User: The target is a DUF861 domain-containing protein from Actinomycetota.

Target sequence: MPLTVAGITVTDPLGISLEVIGPKPNTLAGAPVESAHEIYAEGRLAIGVWEVTPGSFTTVKNGVSELMHFIAGSGTIVGNDGTTTLIAPGVVLITPDGWSGTWHVSETVRKVYAIVATG

Starting nanobody, numbered sequentially along the chain: QVQLVESGGGLVQAGGSLRLSCAASRRLLLIYGMAWFRQAPGKEREFVAKIDRFTGDTTYGDSVKGRFTISRDNAEYLVYLQMDSLKPEDTAVYYCAALPIGYNTVKEEDFAYWGQGTQVTVSS

A model of the two together, with the target as the first chain:
């Protein structure tokens, strides 16, 4: 018998309960609040579900890269490189190490994320 | 909400040692690093040490290099500050702080989560 480990299935990422973290750091407008549930974290990798309520805030990636799969909500993400991403269910955004930008959240955004420490 | 609780402070003679602990609530998700800052009476808060959650890399303030060691227990979301060769100048309130996801700096303004502090007093 080959040695194996259990996979992890999340069948309802839209419905999973999230723990409130608190006010979003670096807020420019509104009062956005983030919540999350960490599904898996090992070594250089963290995977979970995250939510943020409406508002605007800046973010950076320094020493990490992130894959974001948006599953609910709306808004825009404006990279400091000049690109704009519309937030909508089904959109995937990858923010490599060194990326920075601004989020403008119109309706509460939920994403499945994977974050990898780089460097 | 994220809560950080420091412990292990106290009174110690110059040349002595103390070990500070910082316990995070089980809800300290989305953190890239944890750090210690300190504030002496009448002075601004200064960076002491940082440890990255993912890489384990450490960074120290110049005044404590070689005397202080930051470490972590990933299974328990605990961070320690071992303080050796203590001097009266190390007398301060020591704060545990955490960087939110996406930040890997030592700049005080980038730390979003702070403990209430624990007093360390080093007598001559």
């Amino acid at each position: 018998m080959p040695l194996t480990v259990a996979g992890i299935t999340v069948t309802d990422p839209l419905g999973i309960s999230l723990e409130v973290i608190g006010p979003k750091p670096n807020t420019l407008a509104g009062a956005p609040v983030e919540s999350a549930h960490e599904i898996y974290a090992e070594g250089r990798l963290a995977i979970g579900v995250w939510e943020v309520t409406p508002g605007s805030f800046t973010t950076v990636k320094n020493g990490v890269s992130e894959l974001m799969h948006f599953i609910a909500g709306s808004g825009t993400i404006v990279g400091n490189d000049g690109t704009t991403t519309l937030i909508a269910p089904g959109v995937v955004l990858i923010t490599p190490d060194g990326w920075s930008g601004t989020w403008h959240v119109s309706e509460t955004v939920r994403k499945v994320y994977a974050i990898v420490a780089t460097g | 909400q994220v809560q950080l609780v420091e412990s292990g402070g106290g009174l110690v003679q110059a040349g002595g040692s103390l070990r500070l602990s910082c316990a995070a609530s089980r809800r300290l998700l989305l953190i890239y690093g944890m750090a210690w800052f300190r504030q002496a009476p009448g002075k601004e808060r200064e960076f002491v040490a940082k440890i990255d959650r993912f890489t384990g890399d450490t960074t120290y303030g110049d005044s404590v290099k070689g005397r202080f060691t930051i470490s972590r227990d990933n299974a328990e979301y605990l961070v320690y500050l071992q303080m050796d060769s203590l001097k009266p100048e190390d007398t301060a309130v020591y704060y545990c702080a955490a960087l939110p996801i996406g930040y890997n700096t030592v700049k005080e303004e980038d730390f979003a989560y702070w403990g209430q502090g624990t007093q360390v007093t080093v007598s001559s």

Reply: All structures and binding changes here come from computer predictions, not from measurements.

User: With G102K in the binder's CDR3, is predicted binding tightened or loosened?

Reply: Loosened, by the look of it. G102 forms a backbone-to-backbone hydrogen bond with target N62, whereas the lysine variant cannot be placed reliably. Such a close approach may depend on glycine's small size or flexibility. The starting design remains the baseline.

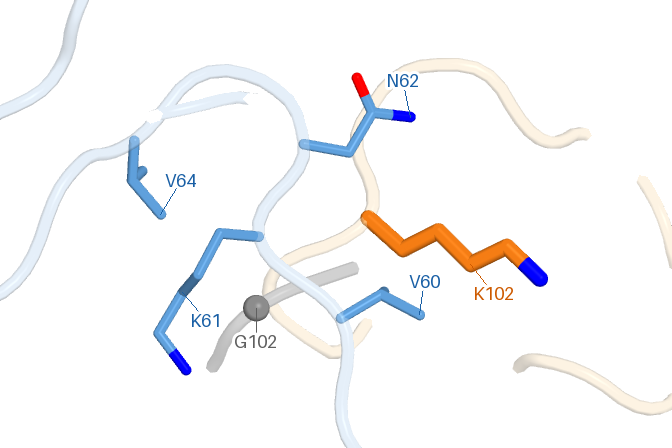
G102K laid onto the earlier pose near target V60, K61, N62 and V64, with the old side chain gray, the new one orange and target residues blue. These views use one predicted model apiece and draw its polar contacts as dashes; only those that persist from model to model count as bonds in the text.

User: Might G102L with T105S, both in CDR3, be expected to bind more poorly?

Reply: Yes, poorer binding is expected. G102's bonding partner is target N62, which T105 only grazes, and the variant's position is uncertain. Leucine may crowd this spot, though the trial cannot separate the substitutions. Neither is kept.

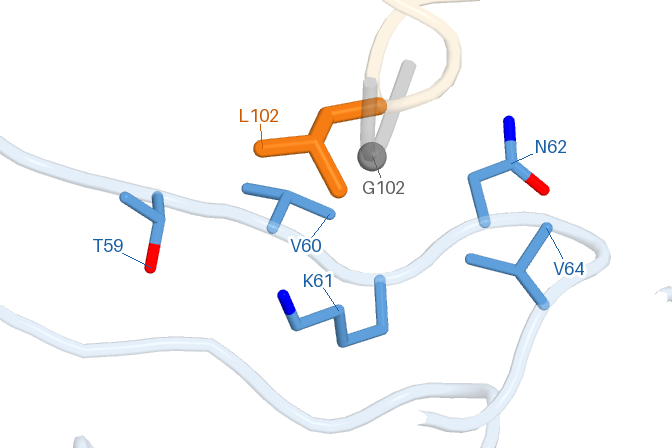
G102L with target T59, V60, K61, N62 and V64.

User: Is predicted binding lower or higher after G102I with A112K in CDR3?

Reply: Lower. In the baseline, G102 bonds to target N62 and A112 rests against target P25. With larger side chains at both, no dependable arrangement emerges. Either could be responsible, and both are dropped.

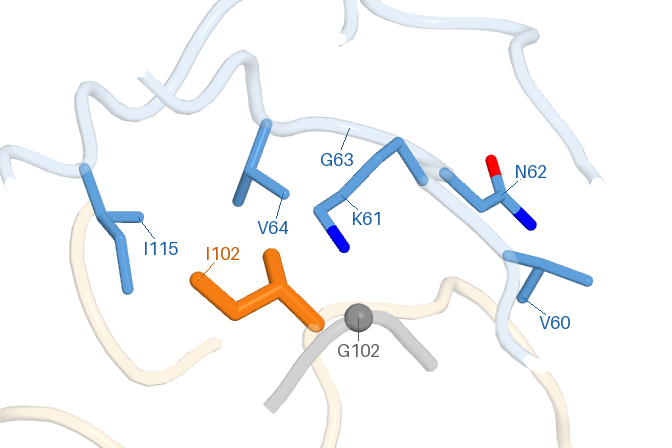
G102I laid onto the earlier pose, with target V60 through V64 and I115.

User: Does G102R tighten or loosen the modelled binding?

Reply: It appears to loosen it. Again the glycine's backbone bond to target N62 gives way to an uncertain complex. Charged and hydrophobic replacements have fared alike, suggesting that the problem is fitting a sizeable side chain here. G102 stays.

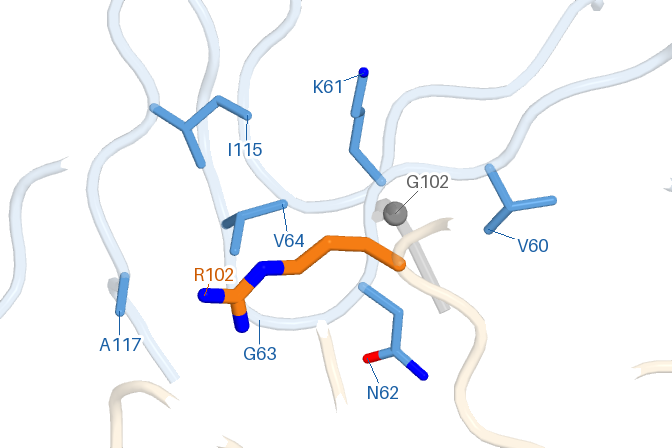
G102R with target V60 through V64, I115 and A117.

User: Would L28G, in CDR1, be expected to bind more poorly?

Reply: No; it should bind far better. L28 has no consistent contact with the target, and G28 only brushes target I21, A36 and E38. Those light contacts hardly explain so large a gain. Glycine may let the loop settle differently, since neighboring L29 moves off target H37 and E38 toward I21. This becomes the baseline.

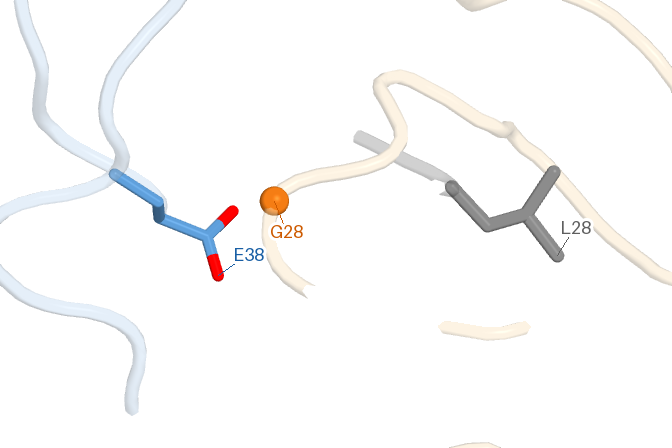
L28G near target E38, with the old binder laid onto the new pose.

User: After R53G in CDR2, is computed binding lower or higher?

Reply: Much lower. R53 forms a salt bridge with target E38. Glycine has neither the positive charge nor the reach for this, and the variant finds no convincing fit. The bridge probably helps anchor the binder, and R53 is retained.

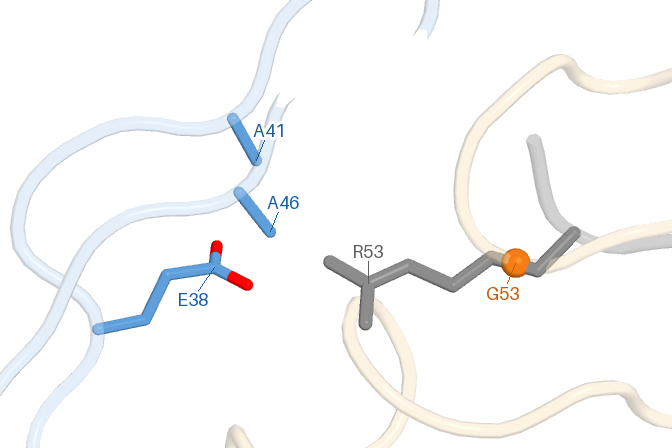
R53G with target E38, A41 and A46.

User: With R26M and L29F in CDR1, is predicted binding tightened or loosened?

Reply: Tightened, it seems. R26 only skims target E19 and V20, while M26 lies against E19 and I21. L29's faint contact with I21 becomes firmer packing with F29. Elsewhere, binder Q1 gains contact with target G22, and binder I101 with target V64. Hydrophobic side chains plausibly suit the surface around I21, but neither substitution can be credited alone. Both enter the baseline.

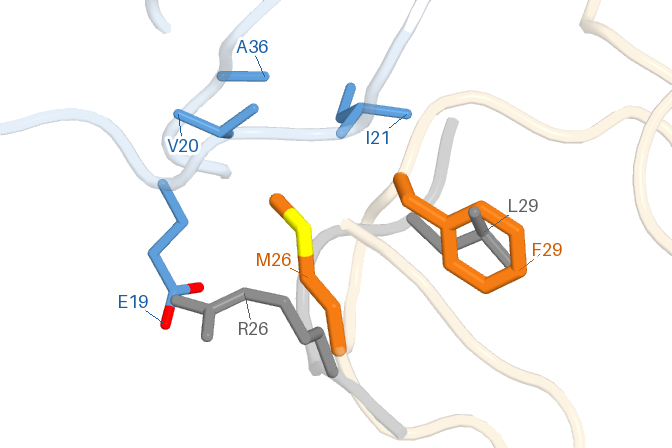
R26M and L29F with target E19, V20, I21 and A36.

User: Might T105S by itself be expected to weaken binding?

Reply: No; binding should be similar. In this baseline, neither threonine nor serine at that CDR3 position keeps in contact with the target, so losing a methyl group seems immaterial. This points toward G102L as the cause of the earlier pair's decline, although the baseline has since changed. T105 stays.

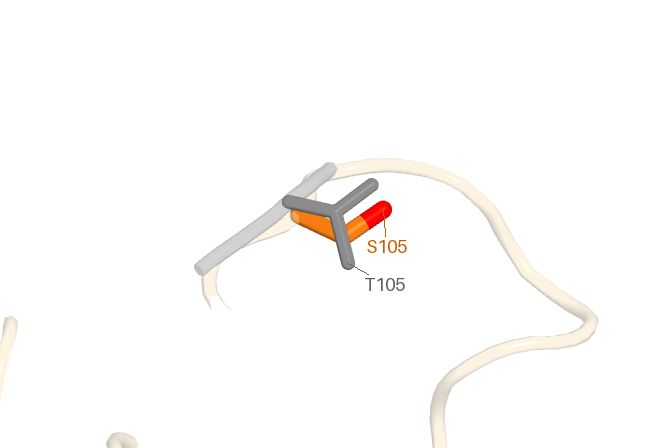
T105S, with no target residue close enough to draw.

User: Is predicted binding lower or higher after R53Y in CDR2?

Reply: Lower. The salt bridge to target E38 is replaced by a glancing contact with target A41. Tyrosine offers bulk and a hydroxyl but no positive charge. Together with the glycine result, this suggests that charge pairing matters more than filling space. The baseline keeps R53.

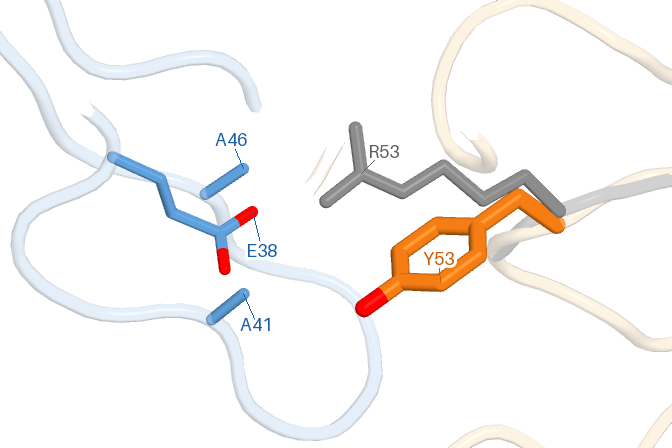
R53Y with target E38, A41 and A46.

User: Does I101L, in CDR3, tighten or loosen binding in the prediction?

Reply: It loosens it greatly. I101 nestles against target V64 and I115, but the leucine variant has no reliable placement. The two side chains are equally large and similarly hydrophobic, so shape is the likely issue: isoleucine branches closer to the backbone. I101 stays.

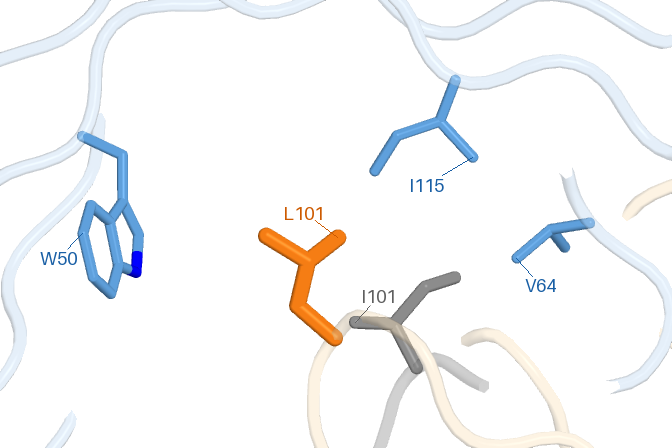
I101L with target W50, V64 and I115.

User: Might the CDR1 variant F29G be expected to bind more poorly?

Reply: Yes, weaker binding is expected. The ring's packing against target I21 is exchanged for a backbone hydrogen bond to target E38. Binder Q1, L30 and P100 also lose their contacts with target G22, Y113 and P25, respectively. The new bond apparently cannot repay the lost packing, and F29 is kept.

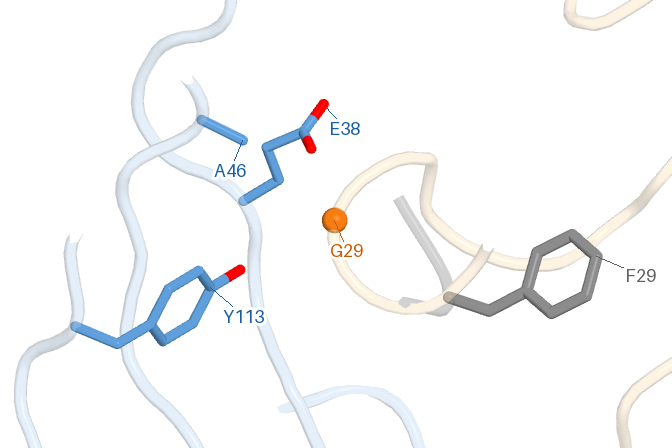
F29G with target E38, A46 and Y113, the old binder laid onto the new pose.

User: Is modelled binding lower or higher after Y32N in CDR1?

Reply: Higher. Y32 presses against target G63 and V64, while the smaller, polar N32 makes only light contact with target N62 and V64. The contacts do not explain the gain, though the ring may have been crowding this region. Y32N joins the baseline.

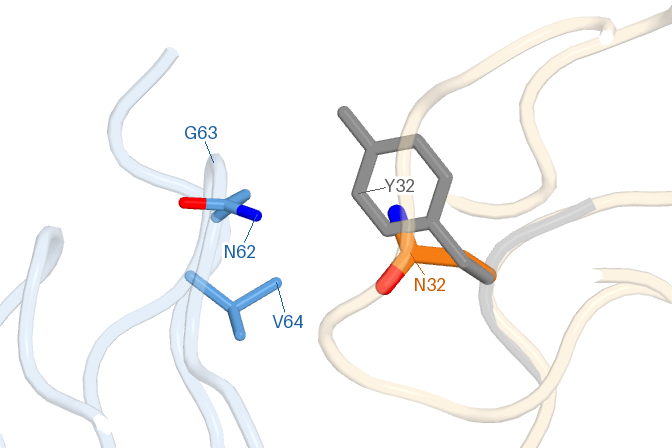
Y32N with target N62, G63 and V64.

User: With F54V in CDR2, is predicted binding tightened or loosened?

Reply: Sharply loosened, by the look of it. F54 lies across target R44, A46 and A117, and with valine the complex becomes uncertain. Valine is also hydrophobic, but is probably too short to cover the small alanines and the arginine's side chain. F54 remains.

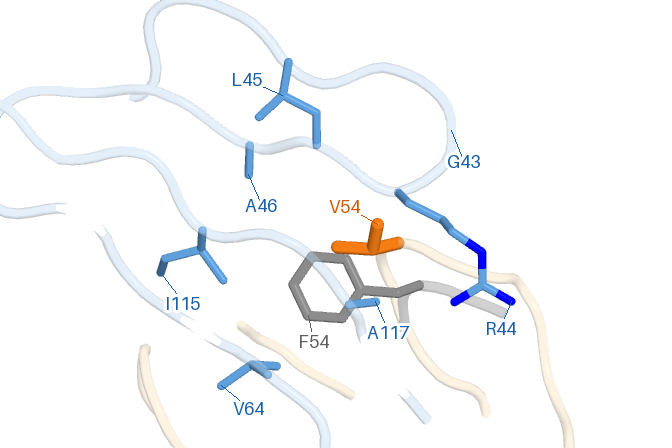
F54V with target G43 through A46, V64, I115 and A117.

User: Would Y103F, in CDR3, be expected to bind more poorly?

Reply: No; it should bind about as well. Y103 hydrogen-bonds to target N26 and leans on target V60. Phenylalanine lacks the hydroxyl and loses the bond but preserves the V60 contact, so the bond appears dispensable. The baseline keeps Y103.

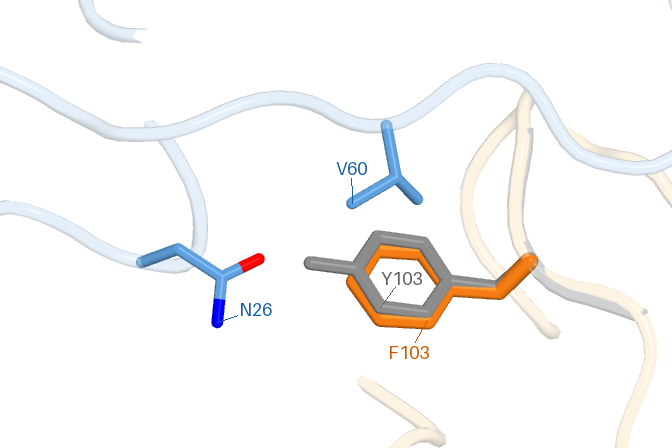
Y103F with target N26 and V60.

User: Is computed binding lower or higher after G28D in CDR1?

Reply: Lower. G28 lightly touches target A36 and E38, whereas aspartate sits against E38, bringing negative charges together. Binder L30 gains contact with target A36, but framework V2 loses its contact with target I21. Repulsion is a likely cause, perhaps along with lost flexibility, since leucine here also fares worse than glycine. G28 stays.

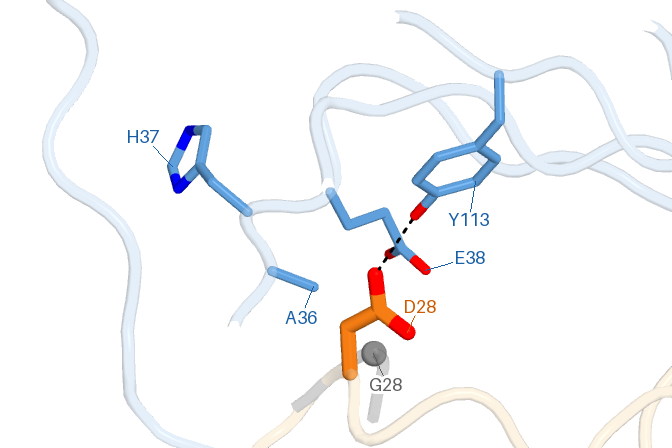
G28D with target A36, H37, E38 and Y113.

User: Does F54Q, in CDR2, tighten or loosen predicted binding?

Reply: It seems to loosen it severely. The ring's fit against target R44, A46 and A117 gives way to no trustworthy arrangement. Glutamine is longer than valine but polar, and neither provides the broad, flat, nonpolar face that this patch seems to favor. F54 is retained.

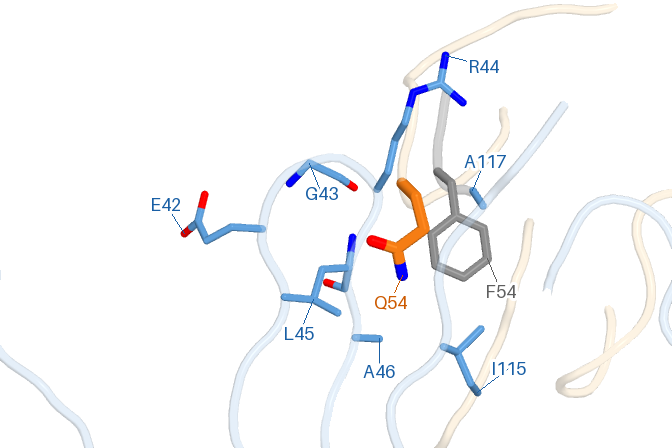
F54Q with target E42 through A46, I115 and A117.

User: Which design comes out best overall?

Reply: The one carrying R26M, L28G, L29F and Y32N, all in CDR1. It is predicted to bind far better than the starting design, and its interface is modelled with confidence.

Final sequence: QVQLVESGGGLVQAGGSLRLSCAASMRGFLINGMAWFRQAPGKEREFVAKIDRFTGDTTYGDSVKGRFTISRDNAEYLVYLQMDSLKPEDTAVYYCAALPIGYNTVKEEDFAYWGQGTQVTVSS

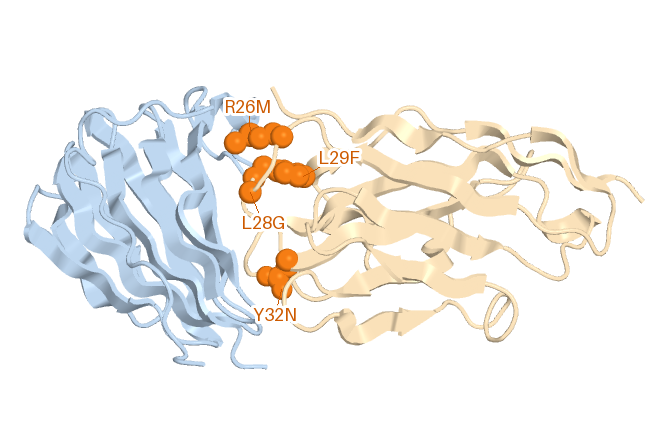
The whole final complex, with the target pale blue, the binder pale orange and side chains that differ from the start as orange spheres.

User: What does this target want from a binder?

Reply: The predictions favor four anchors in the binder: R53 for its positive charge beside target E38, F54 for its broad ring over target R44, A46 and A117, I101 for its shape against target V64 and I115, and G102 for a close backbone approach to target N62.

In CDR1, they favor glycine at 28, asparagine over tyrosine at 32, and hydrophobic M26 and F29 around target I21. Binder V2 and Y113 also meet I21, while binder L30 contacts target W50 and Y113, and binder P100 and A112 flank target P25. Of these, only A112 is varied, and never alone. Binder position 103 accepts either tyrosine or phenylalanine against target V60, and 105 either threonine or serine.

The predictions disfavor bulk at binder position 102, losing the charge at 53 or the rings at 29 and 54, and even leucine at 101. They also disfavor a negative charge at 28, beside target E38. The binder's framework E76 lies near that same glutamate, though its effect is untested.